# Point mutations in a nanobody modelled against Prp

The target was the bacterial ribosomal processing cysteine protease Prp.

Target sequence: MLKVRFREDGRGRLSSFSAEGHVEYAVETDDVVCAAASAILQAAWLGLQEHLQIAVEAERSPGTLRLRWGEDGRASREAQAVLGTARLAIETLARQYPQNIAVSTARD

Starting nanobody, numbered sequentially rather than by an antibody scheme: QVQLVESGGGLVQAGGSLRLSCAASGFTLGIYTEAWYRQAPGKEREWVAAIFVRRDTIKYADSVKGRFTISRDNAKNTVYLQMNSLKPEDTAVYYCYVQSDTSYWGQGTQVTVSA

The predicted pose of the binder on its target:
């Protein structure tokens, strides 16, 4: 199961996300769903860093990706649209494949 | 191996200036985004300035615009942060950061601005 966690600051602005987990799967279905979720999150990363040129602090290890950004990304309407779209897409996958993906949002 | 070494920190009075240096070894600057971050006691680490590799664009946090200047000297493989008109609020440990496939951090240099 892939666990995706978004965080909002005290003003409701997206401030970080993380993805962690071993994929428990019998065949190709679990790999495809987790691959789709990973692609959505990496597209959000590219959108922030390369397209919008917002400084992103990234930590990457086997089975784990964590991103956070500061006020520049929190206050940017464009950045919040990229991140909000990614969250909606992940939530949609989690509803369709609840055994493969868990998603939550926490507020500071 | 890959190393980022900051220098130039110290104690300075408000209104003063400091120049921080980040010397890179084990790879060439200019092929990845380079940035400065800072962390004050009891606060989360925050972004200060960056040179983005795409289009070589320079950006600053609002709190330092007009006072700080980031630059890179390719011949010395070094990134600088020129800090002018320093305020007590600028007191922090300053970190050099390079975003590649693997994030690289320096050890940090202390900047202390007295009133």
């Amino acid at each position: 199961m892939l666990k995706v966690r978004f965080r909002e600051d005290g003003r409701g602005r997206l401030s970080s996300f993380s993805a962690e987990g071993h994929v428990e799967y019998a065949v190709e279905t679990d790999d495809v769903v987790c691959a789709a979720a990973s692609a959505i999150l990496q597209a959000a990363w590219l959108g922030l860093q390369e397209h919008l040129q917002i400084a992103v602090e990234a930590e990457r290890s086997p089975g784990t990706l964590r991103l956070r950004w500061g006020e520049d990304g929190r206050a940017s309407r464009e950045a919040q649209a990229v991140l909000g779209t990614a969250r909606l897409a992940i939530e949609t996958l989690a509803r369709q494949y609840p055994q493969n993906i868990a998603v939550s949002t926490a507020r500071d | 191996q890959v190393q980022l070494v900051e220098s130039g920190g110290g104690l300075v009075q408000a209104g003063g200036s400091l120049r921080l240096s980040c010397a890179a070894s084990g790879f060439t600057l200019g092929i990845y985004t380079e940035a400065w971050y800072r962390q004050a006691p009891g606060k989360e680490r925050e972004w200060v300035a960056a040179i983005f590799v795409r289009r070589d664009t320079i950006k600053y946090a609002d709190s330092v615009k007009g006072r700080f200047t980031i630059s890179r000297d390719n011949a010395k493989n070094t990134v600088y942060l020129q800090m002018n008109s320093l305020k007590p609020e600028d007191t922090a440990v300053y970190y050099c950061y390079v975003q590649s496939d693997t994030s690289y951090w320096g050890q940090g240099t202390q900047v202390t601005v007295s009133a």

All structures and binding outcomes described here were predicted by computer, not measured.

## Step 1: F52Y

The mutation added a hydroxyl to F52 in the nanobody's CDR2. What F52 touched was unknown, because the starting design could not be placed reliably on Prp. Predicted affinity was lower. The variant's placement was also uncertain, so no contact explained the loss, and the starting sequence remained the working design.

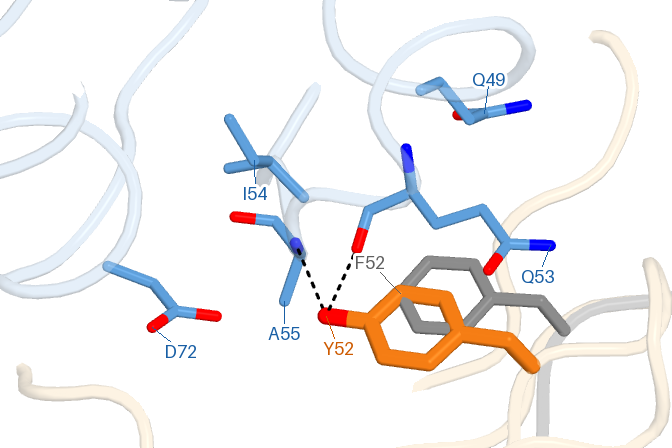
F52Y, with the old side chain in gray, the new one in orange, and target residues Q49, Q53, I54, A55 and D72 in blue. Here and below, any dashes link polar atoms that lie close in one sampled model; the text counts only contacts that most of the models share.

## Step 2: K59N

K59 in CDR2, whose partners were likewise unresolved, became a shorter, neutral asparagine. The variant was predicted to bind more weakly and was dropped. Lysine's reach or charge may have mattered, but there was no dependable complex against which to check this.

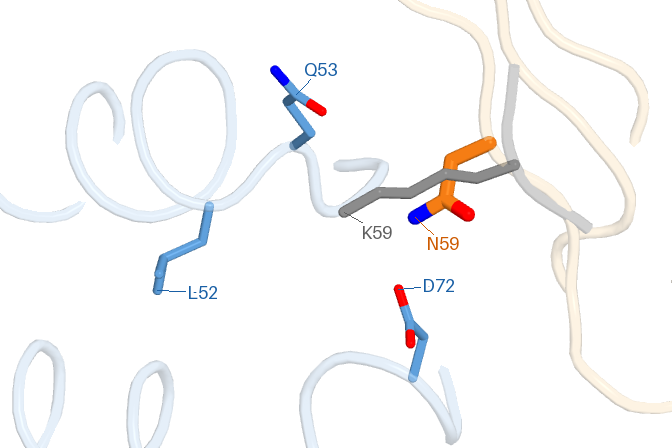
K59N beside target residues L52, Q53 and D72.

## Step 3: S103E

In CDR3, the small S103, with no assignable contacts, gave way to a longer, negatively charged glutamate. This was predicted to impair binding, and serine was retained. The binding mode stayed unclear, leaving added bulk and charge as only possible causes.

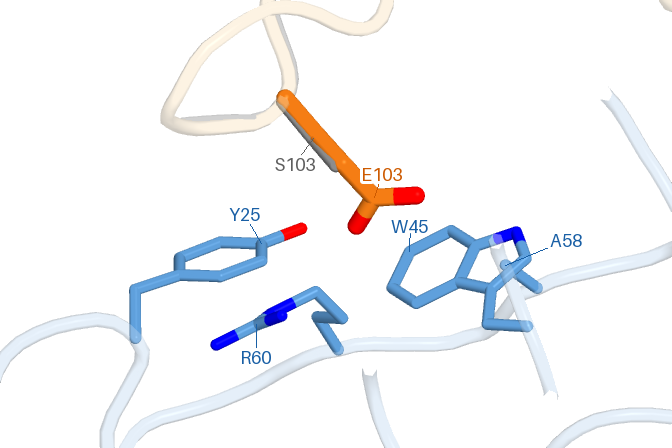
S103E with target residues Y25, W45, A58 and R60, the old binder overlaid on the new pose.

## Step 4: T57L

Leucine replaced T57 in CDR2, removing a hydroxyl whose partners, if any, were unknown. By the model, the variant was less likely to bind, and it was set aside. It had no well-defined position on Prp, so the loss of a polar interaction could only be conjectured.

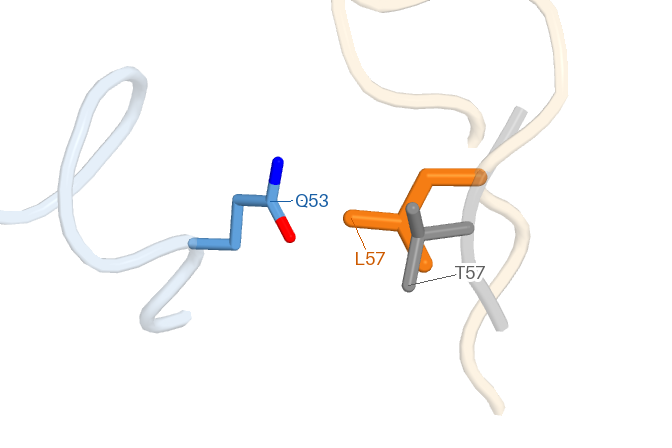
T57L next to target residue Q53.

## Step 5: F52S

The aromatic side chain of F52 in CDR2, still without known contacts, was cut back to a small, polar serine. The variant was predicted to bind worse and was not kept. Reduced hydrophobic surface was a plausible cause, although the modelled complex was too uncertain to show it.

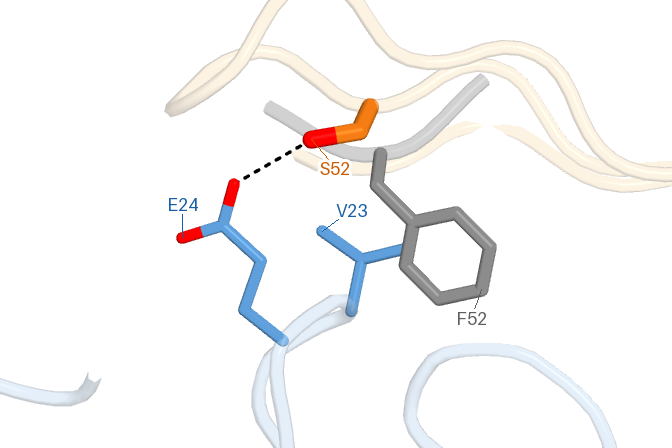
F52S with target residues V23 and E24, the old binder overlaid on the new pose.

## Step 6: F52R

The same phenylalanine was changed to arginine, which is large but flexible and positively charged. Predicted affinity fell, and F52 stayed. No trustworthy contacts emerged, but together with the tyrosine and serine results this suggested a need for a nonpolar ring rather than size alone.

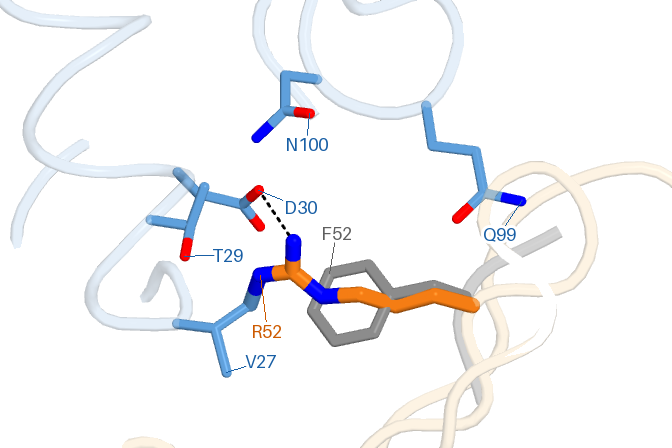
F52R with the target's V27, T29, D30, Q99 and N100, the old binder overlaid on the new pose.

## Step 7: Q99N

The nanobody's Q99, a CDR3 residue with undetermined partners, was shortened by one methylene while keeping its amide. Predicted binding was about the same, and the working design was left as it was. With neither version reliably placed, the step said little about the preferred length.

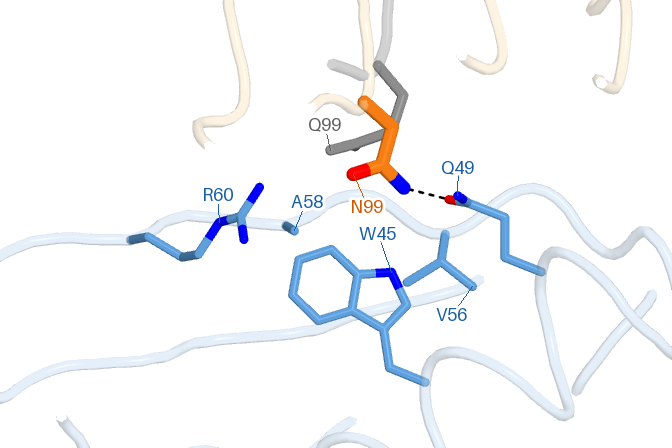
Q99N among target residues W45, Q49, V56, A58 and R60.

## Step 8: R54F

R54 in CDR2, also lacking defined contacts, exchanged its positive charge for a hydrophobic ring. The mutation was predicted to weaken binding and was discarded. The model again settled on no arrangement that could explain why.

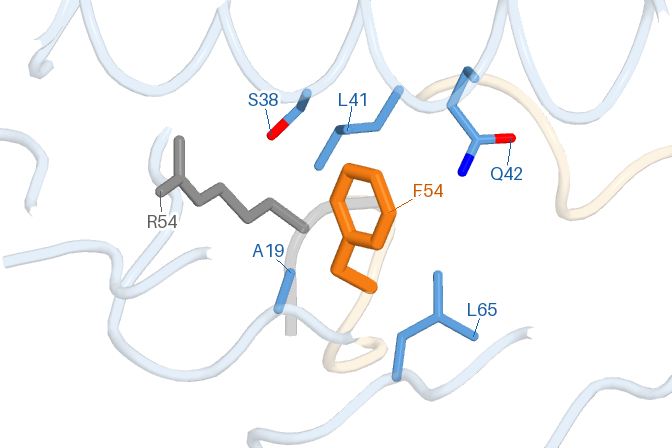
R54F with target residues A19, S38, L41, Q42 and L65, the old binder overlaid on the new pose.

## Step 9: Y32T

In CDR1, Y32, whose contacts were unknown, became threonine, a smaller residue that also carries a hydroxyl. Predicted affinity was higher, and the variant became the working design. The nanobody could now be placed on Prp, yet T32 made no consistent contact with it. The benefit was therefore probably indirect, perhaps arising from the shape of the loop.

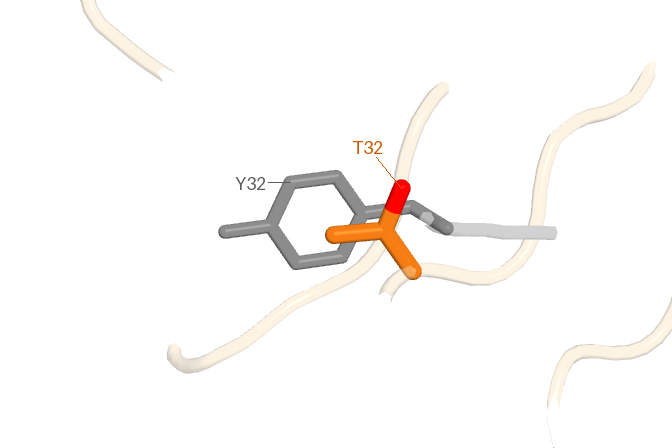
Y32T, with no target residue close enough to be drawn.

## Step 10: D101Y

Tyrosine replaced D101 in CDR3, whose backbone formed a hydrogen bond to the target's R60. The variant was predicted to bind worse than the Y32T working design and was dropped. Its placement became uncertain. Since tyrosine has the same backbone groups, the side chain may have disturbed the loop in a complex that was still marginal.

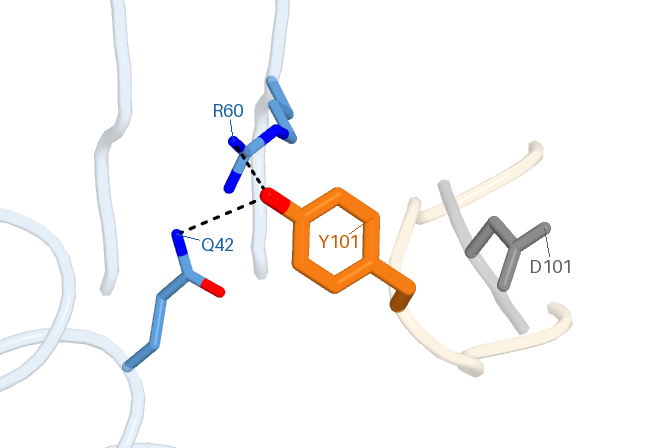
D101Y near target residues Q42 and R60.

## Step 11: K59T

K59 in CDR2 lay against the target's Q53 and hydrogen-bonded to the backbone of L52 and Q53. Changing it to threonine made predicted affinity far lower, so lysine was kept. The variant had no clear binding mode. Threonine, like asparagine earlier, was probably too short to reach this target loop, and it lacked the charged amine that suits exposed backbone carbonyls.

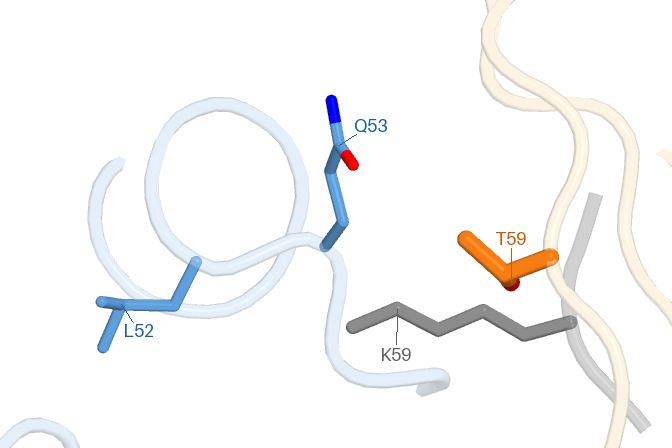
K59T beside target residues L52 and Q53.

## Step 12: F52P

Proline was substituted for F52, whose ring in CDR2 now rested on the target's Q53, I54 and A55. The model rated the variant much less likely to bind, and it was rejected. A reliable complex was no longer obtained. Proline removed the ring and may also have strained the backbone. The losses with tyrosine, serine and arginine likewise pointed to a close fit between phenylalanine and this uncharged patch.

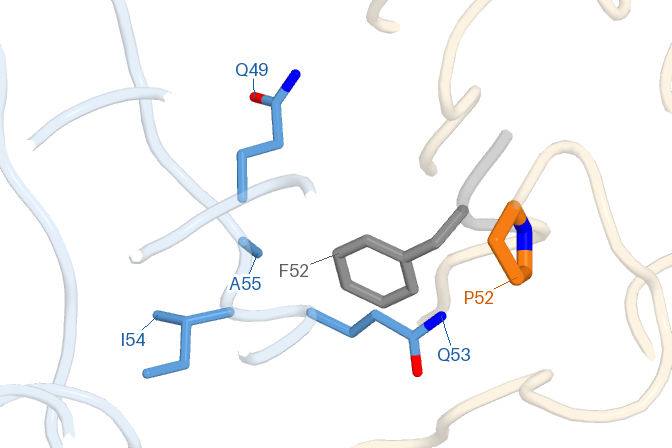
F52P with target residues Q49, Q53, I54 and A55, the variant overlaid on the earlier design's pose.

## Step 13: S103G

S103 in CDR3, which hydrogen-bonded to the backbone of the target's A58, was reduced to glycine. The variant was predicted to bind far more tightly, and the working design now carried Y32T and S103G.

G103 formed a backbone-to-backbone hydrogen bond with A58, which lies in a target strand. Nearby, the nanobody's Q99 gained hydrogen bonds to the target's W45 and V56 backbone, and its T102 gained one to the target's R60 backbone. Glycine's small size and conformational freedom probably let CDR3 settle closely along the strand, a reading consistent with the loss seen for bulky glutamate.

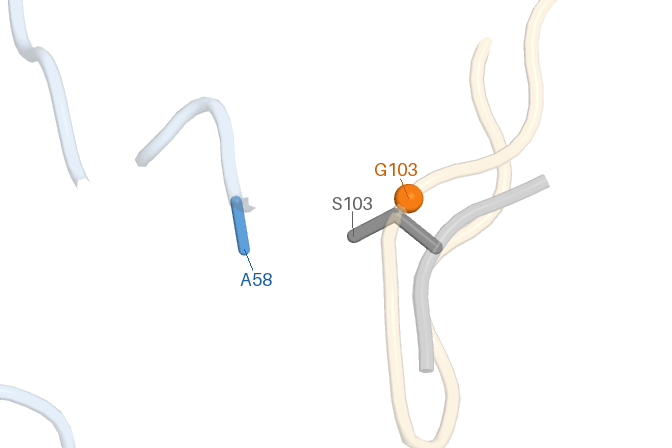
S103G next to target residue A58.

## Step 14: D101Y

Tyrosine was introduced again at CDR3 position 101, where aspartate now only grazed the target's W45 and R60. Predicted affinity was essentially unchanged, and the mutation was not adopted. Y101 lay against R60, but the nanobody's R54 lost its contact with the target's E50, and its Q99 lost the bond to the target's V56 backbone. These changes may have cancelled out. The contrast with step 10 suggested that the interface with G103 could better absorb the ring.

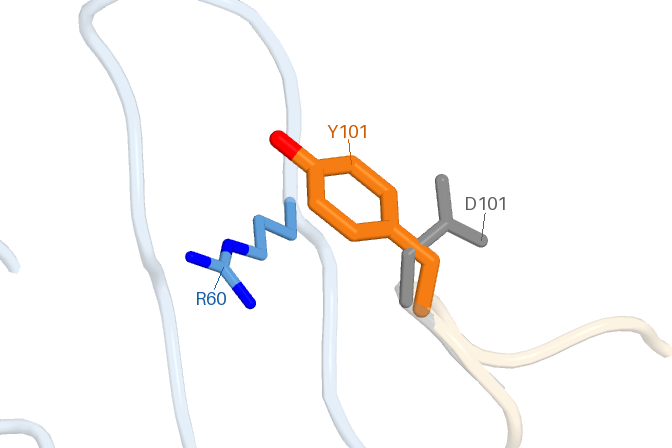
D101Y beside target residue R60.

## Step 15: T33L

T33 in CDR1, which made only glancing contact with the target's Q49, became leucine. This was predicted to improve binding, and T33L joined Y32T and S103G in the working design. L33 rested against Q49, on a target helix, while the nanobody's framework residue E44 gained a salt bridge to the target's R68. The longer nonpolar side chain probably filled space beside the glutamine's methylene groups, and the distant salt bridge may have reflected a small shift of the whole nanobody.

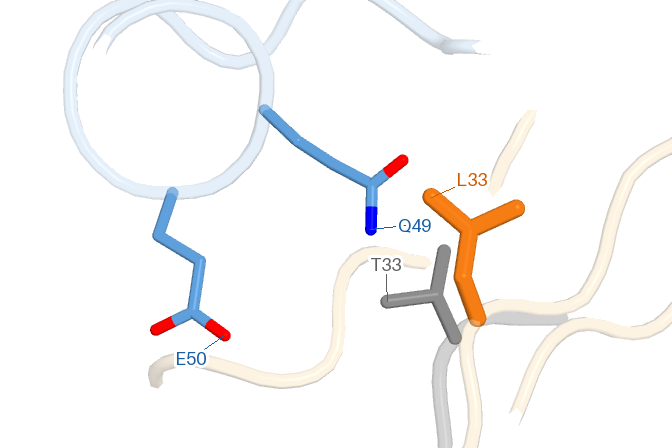
T33L with target residues Q49 and E50.

## Step 16: T32Y

T32 in CDR1, which had no persistent partner on Prp, was returned to tyrosine. The variant was predicted to bind about as well, so threonine stayed. Y32 brushed the target's Q49 and E50, and the nanobody's K59 gained a hydrogen bond to the target's Q53 backbone. Threonine's earlier advantage apparently depended on context and had faded with G103 and L33 present.

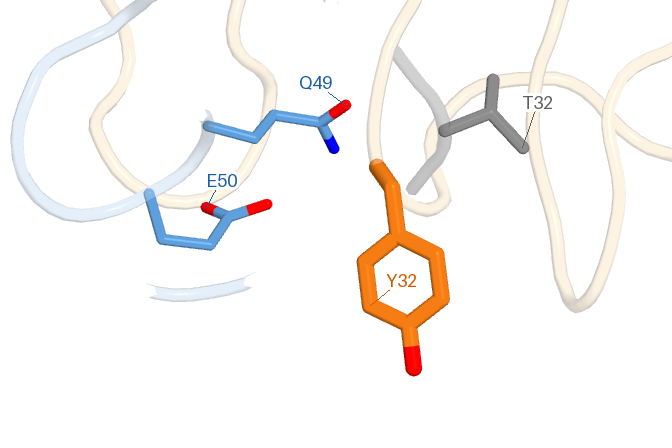
T32Y near target residues Q49 and E50.

## Step 17: Q99M

Methionine replaced Q99 in CDR3, which sat against the target's W45 and A58 and hydrogen-bonded to Q49 and the V56 backbone. Predicted affinity was lower, and glutamine was retained.

M99 preserved the packing but not the hydrogen bonds. New bonds from the nanobody's T32 to the target's Q49, and from its K59 to the target's L52 and Q53 backbone, did not make up the difference. The site therefore seemed to favor a polar amide, the group that asparagine had preserved in step 7.

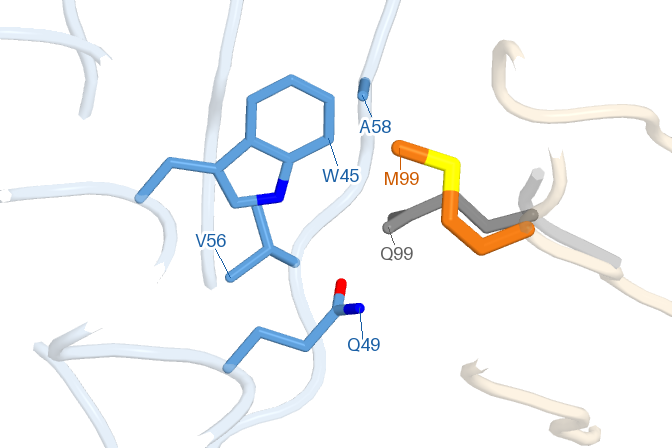
Q99M among target residues W45, Q49, V56 and A58.

## Step 18: T102G

T102 in CDR3, which leaned on the target's R60 and hydrogen-bonded to its backbone, was changed to glycine. Predicted binding hardly moved, and the working design kept threonine. G102 only skimmed the target's A58 and R60. The nanobody's W47 lost contact with the target's D72, while its K59 gained a bond to the target's Q53 backbone. The threonine's contacts thus appeared either dispensable or offset elsewhere.

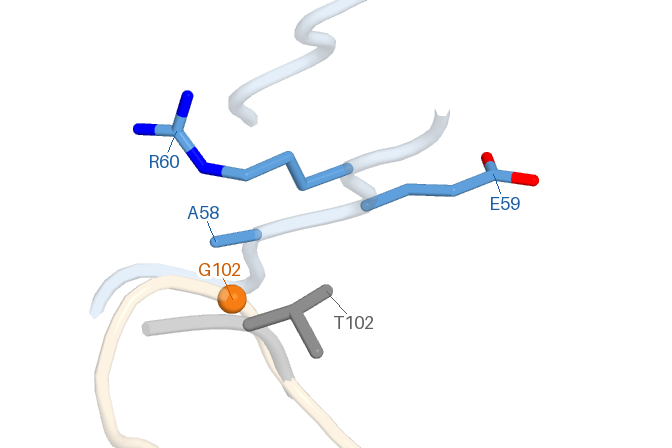
T102G with target residues A58, E59 and R60.

## Step 19: D101L

D101 in CDR3, in slight contact with the target's W45 and R60, became leucine. The variant was predicted to bind far more weakly and was discarded. It could not be placed with confidence, and aspartate's sparse contacts did not explain so large a loss. Because tyrosine had been tolerated in step 14, charge alone was an unlikely cause. A branched, wholly nonpolar side chain may instead have altered the loop.

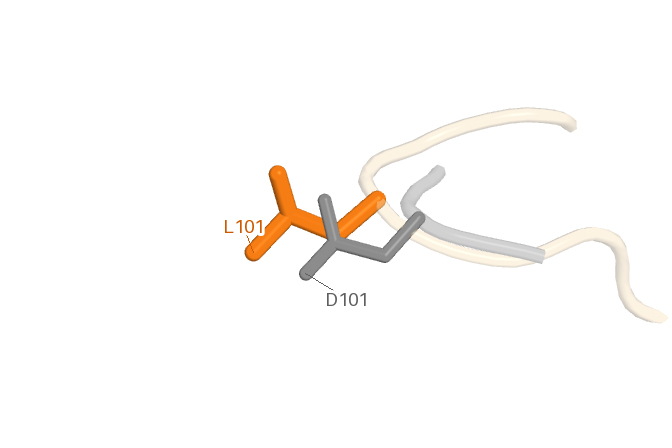
D101L, with no target residue near enough to be shown.

## The combination of Y32T, T33L and S103G

The best design overall carried Y32T, T33L and S103G. Its predicted affinity was far higher than that of the starting nanobody, and its interface was modelled with confidence.

Final sequence: QVQLVESGGGLVQAGGSLRLSCAASGFTLGITLEAWYRQAPGKEREWVAAIFVRRDTIKYADSVKGRFTISRDNAKNTVYLQMNSLKPEDTAVYYCYVQSDTGYWGQGTQVTVSA

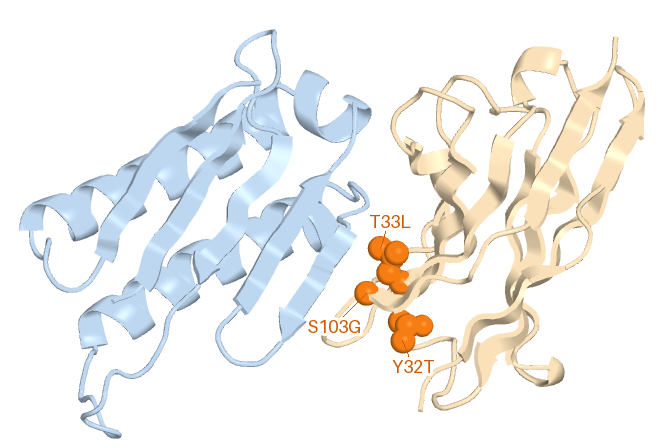
The whole final complex, with Prp in pale blue, the nanobody in pale orange, and the side chains that differ from the start as orange spheres.

The predictions favored a CDR3 lying close along the target's backbone from V56 to R60. Glycine suited nanobody position 103, where it allowed main-chain pairing with the target's A58. Glutamine suited position 99, combining packing against the target's W45 and A58 with hydrogen bonds to Q49 and the V56 backbone. The nanobody's Y97, which was never varied, also bonded to the target backbone at V56 and A58.

Around the target's Q49 and the Q53 to A55 loop, the favored nanobody residues were leucine at 33 and phenylalanine at 52 for nonpolar packing, threonine at 57 for a hydrogen bond to Q53, and a long lysine at 59. The framework contributed too, although its contacts went untested. Its Y37 and W105 lay against the target's E57, which formed a salt bridge with framework R45. Nanobody E44 paired with the target's R68 and R74, and nanobody W47 covered the target's A55 and D72.

The predictions argued against replacing the nanobody's F52, shortening K59, or placing glutamate at 103. They also disfavored the hydrophobic substitutions R54F, T57L, Q99M and especially D101L. Tyrosine at 32 or 101 and glycine at 102 were tolerated with G103 in place, but brought no predicted gain. Added hydrophobic bulk was favored only at position 33, where it turned a glancing contact into close packing.